# Designing a nanobody against a bleomycin resistance protein

A glutamate stands out on the target, a bleomycin resistance protein from Alphaproteobacteria: it carries a negative charge on a beta sheet that also presents oily valine, isoleucine and phenylalanine side chains. The binder facing it is a nanobody (VHH) of 117 residues. All structures and binding effects here are computed rather than measured, and may be mistaken.

Target sequence: MLNSVCPILPSRDFDATSAFYDLLSFREVARFDAEGYLILVRDNVEIHFFNHPQHDSEASEHGAFVRVEDAMDLSESFGPLNLRTEGIPRFAKAENKPWGVCELEIVDPDGNLLRMGHIVDEE

Starting nanobody: EVQLVESGGGLVQPGGSLTLSCAASGFTDPILRMAWYRQAPGKKRELVAFILIGGTILYMDSVKGRFTISRDNAKNSVYLQMNSLRAEDTAVYYCAAKGQDDKENSWGQGTLVTVSS

Residues are numbered sequentially along each chain, not by an antibody scheme. The nanobody starts with all three binding loops, or CDRs, engaged. In CDR1, L32 lies against the target's R27 and V41, and R33 meets its V29. In CDR2, F50, L52 and L58 cover the target's V29, A30 and F32, while T56 hydrogen-bonds to the glutamate, E46. CDR3 makes polar contacts with the target's D22, S25, R27, E28 and D43.

Each mutant is made from the running best, initially this starting design.

## 1. L58->G

What does L58->G do to the predicted strength of the complex?

It weakens it, so the starting design stays. In CDR2, the binder's L58 rests against the target's F32. Glycine has no side chain to cover that ring, and the mutant cannot be placed on the target with confidence. Lost hydrophobic contact and a looser backbone are both plausible causes.

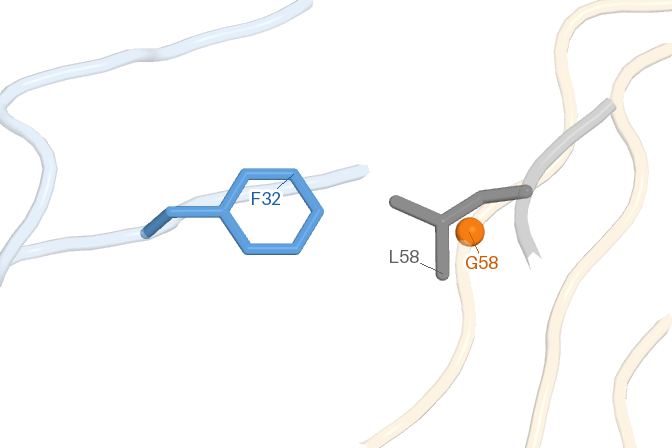
L58->G beside the target's F32, with the old side chain in gray, the new residue in orange and target residues in blue. Dashes in these pictures mark polar contacts in a single prediction; the description keeps to bonds found in a majority of the models.

## 2. L58->F

Is the L58->F version predicted to be a better binder than the running best?

Yes, it is, and it becomes the running best. Phenylalanine keeps leucine's contact with the target's F32, and its broad ring probably suits this aromatic partner better. Elsewhere, the binder's K103 no longer sits close to the target's R27, which may ease repulsion between their positive charges.

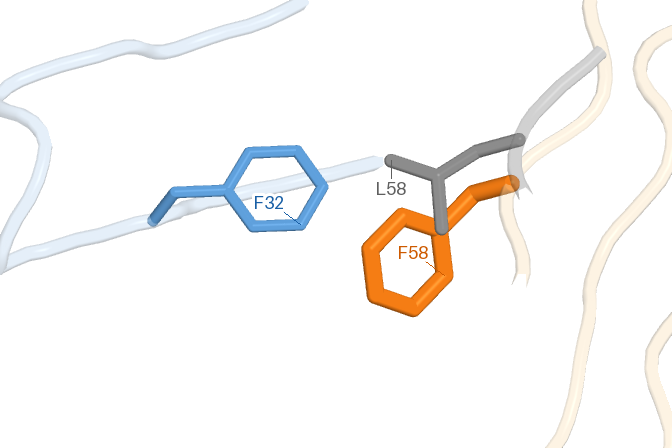
L58->F with the target's F32.

## 3. I53->Q

Is the I53->Q mutant expected to bind less well than the running best?

Yes, weaker binding is predicted, and the mutant is set aside. The binder's I53, in CDR2, only grazes the target's V41, D43 and N44. Glutamine adds a hydrogen bond to that N44, but the bond may not repay the cost of fixing a flexible polar side chain and stripping away its water.

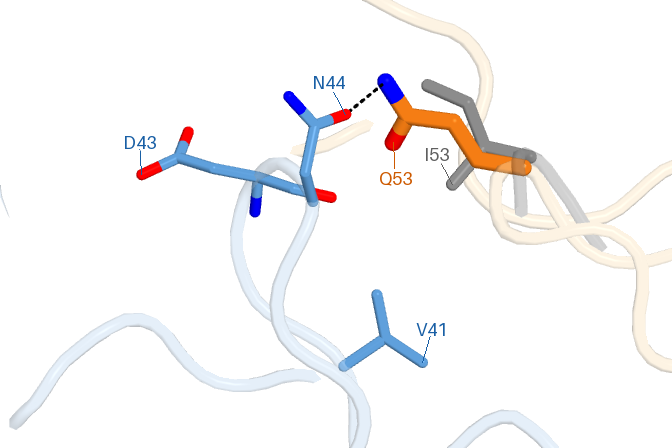
I53->Q with the target's V41, D43 and N44.

## 4. R33->M

How does R33->M affect the modelled strength of the complex?

It strengthens it, and M33 joins F58 in the running best. This CDR1 arginine lies against the target's V29 and hydrogen-bonds to its backbone. Methionine gives up the bond but keeps the packing, which suggests that an uncharged, hydrophobic neighbour for the valine is worth more than the bond.

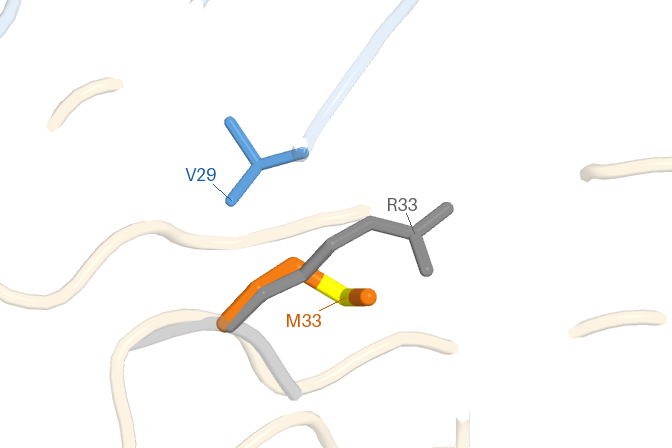
R33->M with the target's V29.

## 5. Q100->Y

Does Q100->Y give a better predicted binder than the running best?

No, it gives a much poorer one, so Q100 stays. This CDR3 glutamine hydrogen-bonds to the backbone of the target's S25 and D43 and leans on its R42. Tyrosine keeps the bond to S25, lies against it and retains a main-chain bond to the target's R27, but loses D43 and R42.

The binder's L32 also shifts from the target's V41 to V29, and the binder's D101 gains a salt bridge to the target's R27. Apparently neither makes up for the way glutamine bridges separate target loops.

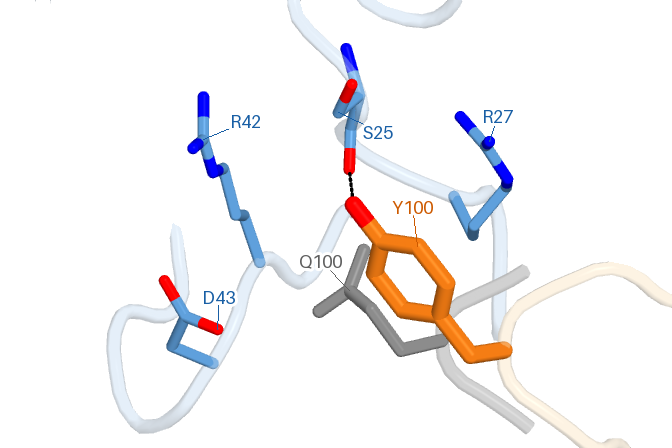
Q100->Y with the target's S25, R27, R42 and D43.

## 6. I53->S

Would the I53->S mutant be expected to bind less well than the running best?

No, better binding is predicted, and S53 is carried forward with M33 and F58. Where isoleucine only brushes the target, serine hydrogen-bonds to the backbone of its D43. Other contacts appear too: the binder's P30 meets that D43, its L52 reaches the target's I39, and its G55 backbone bonds to the target's E46. A small polar residue seems to let the loop settle closer.

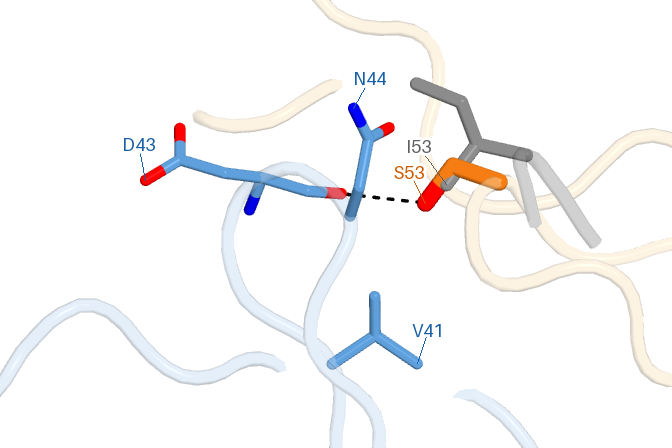
I53->S with the target's V41, D43 and N44.

## 7. G55->Y

What does G55->Y do to the computed strength of the complex?

It weakens it greatly, and G55 stays. The backbone hydrogen bond from this CDR2 glycine to the target's E46 gives way to a glancing touch, and the binder's L52 loses the target's I39. Glycine allows backbone shapes that strain other residues, so tyrosine may distort the turn.

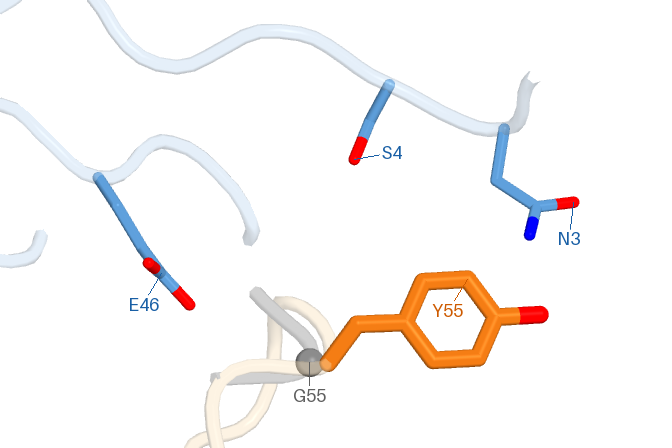
G55->Y with the target's N3, S4 and E46.

## 8. F50->M

Is the F50->M version expected to outperform the running best?

No, it is predicted to be a far poorer binder, so F50 is kept. This CDR2 ring sits against the target's A30 and F32, whereas methionine only skims its V29 and A30. The binder's F58 picks up the target's I39, but the binder's P30 leaves the target's D43. A flexible chain probably cannot fill the space as the flat ring does.

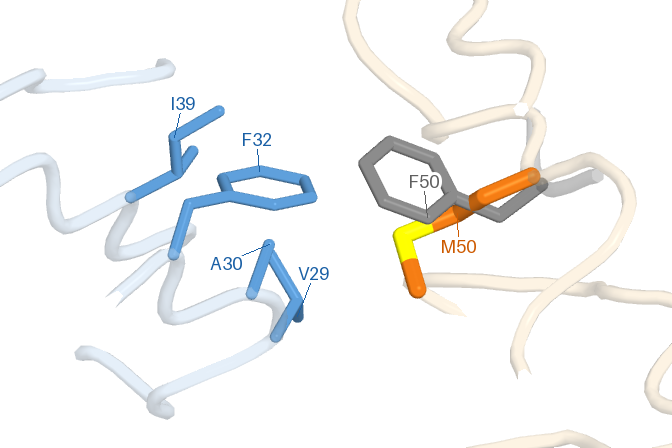
F50->M with the target's V29, A30, F32 and I39.

## 9. K103->D

Should the K103->D mutant be expected to bind less well than the running best?

Yes, weaker binding is predicted, and lysine stays. In CDR3, K103 forms a salt bridge with D22 on a target helix. Aspartate puts a negative charge beside that negative residue, and the switch from attraction to repulsion is the likely explanation.

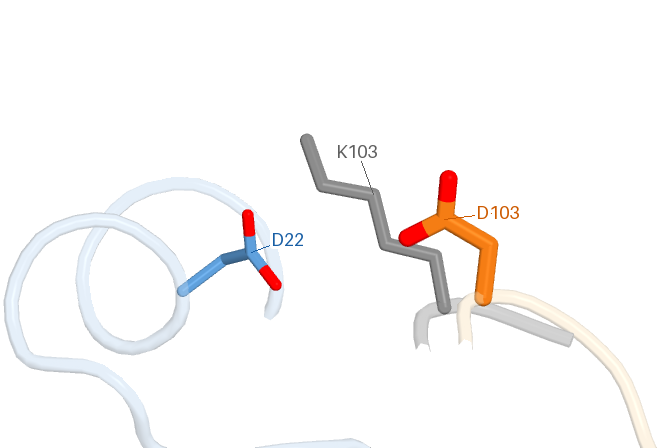
K103->D with the target's D22.

## 10. K98->Y

How does the predicted strength of the complex respond to K98->Y?

It falls sharply, so K98 remains. This CDR3 lysine hydrogen-bonds to the backbone of the target's E28, while tyrosine makes only marginal contact with the target's R27, E28 and V29. The binder's P30, M33 and K103 also lose their respective target partners, D43, V29 and D22, suggesting that the ring unsettles the wider interface.

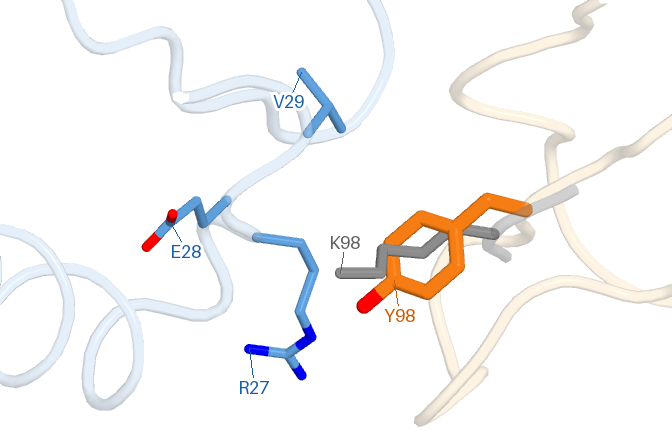
K98->Y with the target's R27, E28 and V29.

## 11. M33->F

Is the M33->F version a better predicted binder than the running best?

No, it is a poorer one, and M33 stays. Both side chains lie against the target's V29, so that contact alone does not explain the difference. The binder's P30 loses touch with the target's D43, perhaps because the rigid ring nudges CDR1 where methionine can adapt.

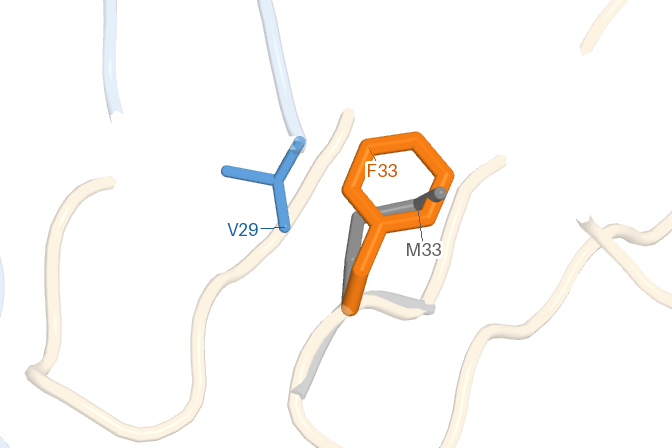
M33->F with the target's V29.

## 12. S53->H

Is S53->H expected to bind more weakly than the running best?

Yes, much weaker binding is predicted, and serine is retained. Histidine trades the bond to the target's D43 backbone for a hydrogen bond and packing with its N44. The binder's K98 gains contact with the target's R27, but in CDR2, L52 loses the target's I39, and G55 and T56 lose their backbone bonds to the target's E46.

Like glutamine at this position, histidine reaches the target's N44 without a net benefit. Its bulk probably holds the loop away from better contacts.

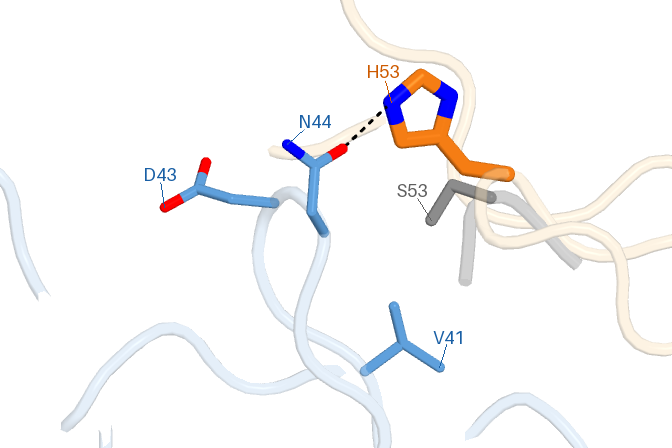
S53->H with the target's V41, D43 and N44.

## 13. L52->F

What does L52->F do to the modelled strength of the complex?

It weakens it severely, and the replacement is dropped. In CDR2, L52 nestles among the target's V29, I39 and E46. The mutant has no reliable bound arrangement, so its contacts cannot be read, though the ring may simply be too large for the space.

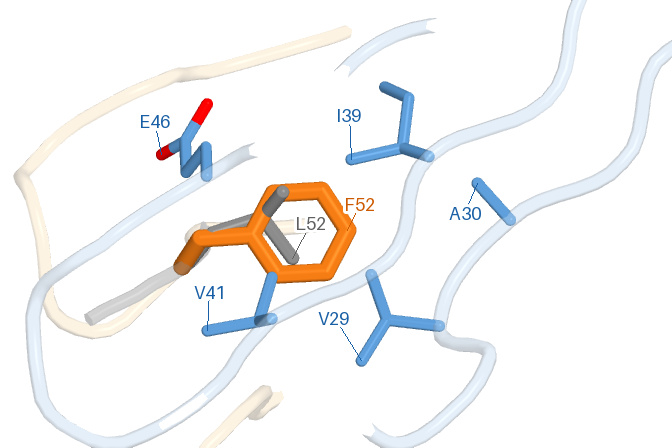
L52->F overlaid on the earlier design's pose, with the target's V29, A30, I39, V41 and E46.

## 14. L52->E

Is L52->E predicted to improve on the running best?

No, it is predicted to bind far more poorly, so leucine stays. How this mutant would sit on the target is uncertain. In leucine's place, glutamate would bury a charge against the target's V29 and I39, next to its negative E46, which is presumably costly.

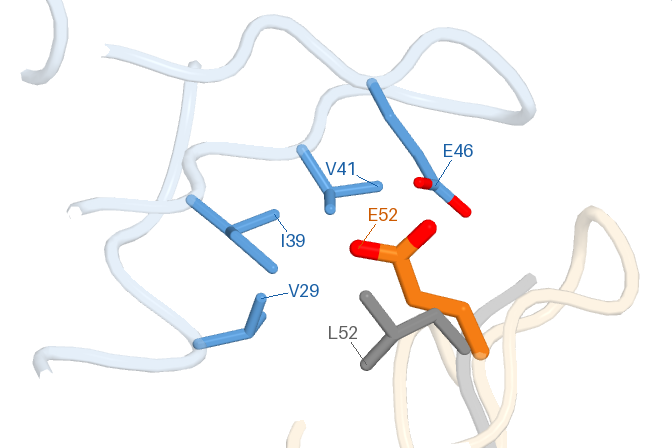
L52->E overlaid on the earlier design's pose, with the target's V29, I39, V41 and E46.

## 15. G54->D

Would the G54->D mutant be expected to hold the target less well than the running best?

Yes, far weaker binding is predicted, and G54 is kept. The backbone of this CDR2 glycine hydrogen-bonds to the target's E46, whereas the mutant yields no trustworthy placement. Aspartate might repel the glutamate, strain the turn, or both.

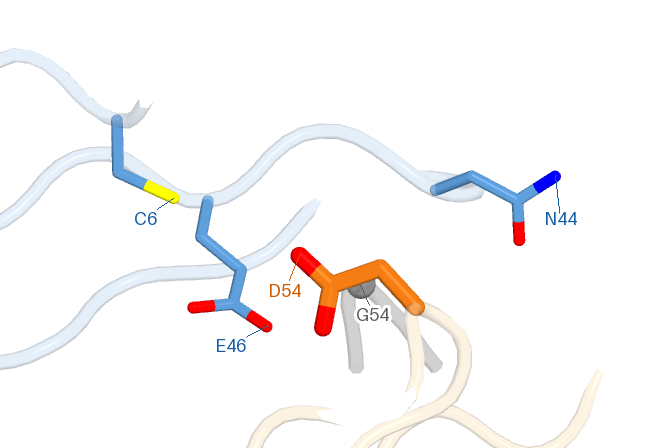
G54->D overlaid on the earlier design's pose, with the target's C6, N44 and E46.

## 16. T56->W

How does T56->W change the computed strength of the complex?

It lowers it greatly, so T56 stays. This CDR2 threonine holds the target's E46 through both its backbone and its hydroxyl. The mutant's contacts are too uncertain to interpret, but tryptophan lacks the hydroxyl and is much larger, so it plausibly disrupts that grip.

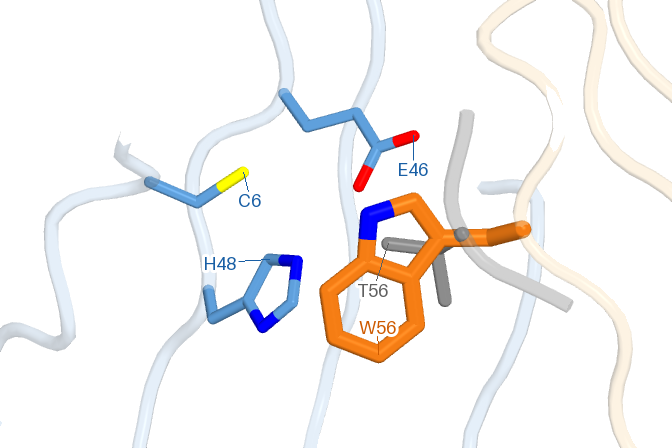
T56->W with the target's C6, E46 and H48.

## 17. L52->M

Does L52->M make a better predicted binder than the running best?

No, it makes a far poorer one, and L52 remains. No dependable model shows what becomes of leucine's contacts with the target's V29, I39 and E46. Methionine is hydrophobic and similar in size, so leucine's branched shape seems to matter.

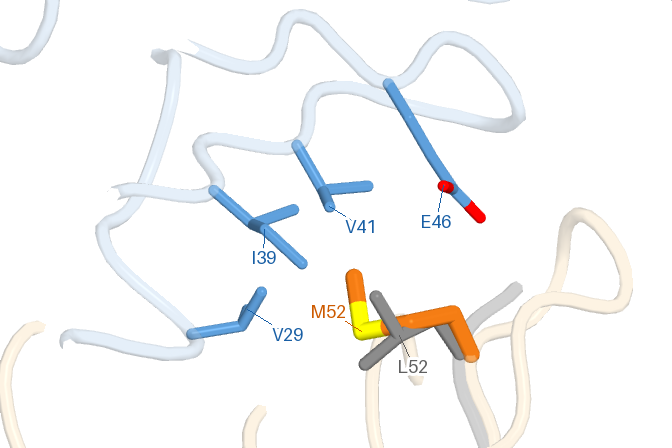
L52->M overlaid on the earlier design's pose, with the target's V29, I39, V41 and E46.

## 18. L52->Y

Is the L52->Y mutant expected to bind the target less well than the running best?

Yes, much weaker binding is predicted, and the running best is unchanged. This mutant's position on the target is also unresolved. Tyrosine would bring a large ring and a polar hydroxyl among the target's V29, I39 and E46, probably crowding a space that fits leucine.

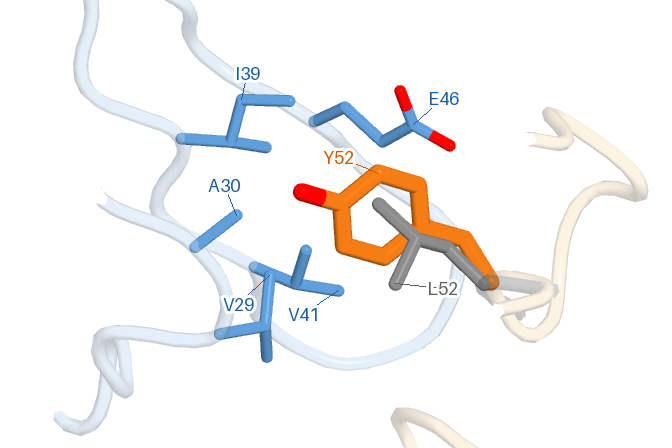
L52->Y overlaid on the earlier design's pose, with the target's V29, A30, I39, V41 and E46.

## The final design

The overall best carries R33->M, I53->S and L58->F. It is predicted to bind far better than the starting design, and its interface is modelled with confidence.

Final nanobody: EVQLVESGGGLVQPGGSLTLSCAASGFTDPILMMAWYRQAPGKKRELVAFILSGGTIFYMDSVKGRFTISRDNAKNSVYLQMNSLRAEDTAVYYCAAKGQDDKENSWGQGTLVTVSS

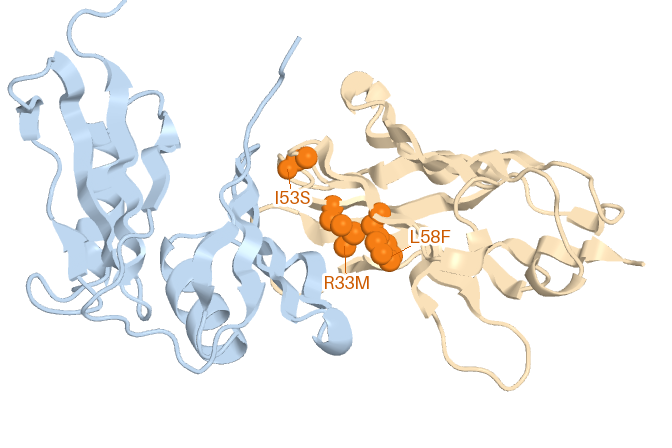
The whole final complex, with the target in pale blue, the binder in pale orange and the side chains that differ from the start as orange spheres.

## What does this target want from a binder?

The predictions favor a compact CDR2 turn around the target's E46, with backbone hydrogen bonds from the binder's G54, G55 and T56 and a hydroxyl at 56. Beside them, position 53 does best with a small polar serine that reaches the target's D43 backbone.

On the hydrophobic part of the sheet, they favor particular shapes: leucine at binder position 52 against the target's V29 and I39, phenylalanines at 50 and 58 against its F32, and flexible methionine at 33 against its V29. In CDR3, they favor keeping K98 and Q100 to bond with the target's backbone, and positive K103 opposite its D22.

They argue against bulky side chains at binder positions 52, 53, 55 and 56, negative charge near the target's E46 or D22, and tyrosine in place of the binder's K98 or Q100. A new hydrogen bond is no guarantee of better predicted binding, especially when the side chain making it costs its neighbours their contacts.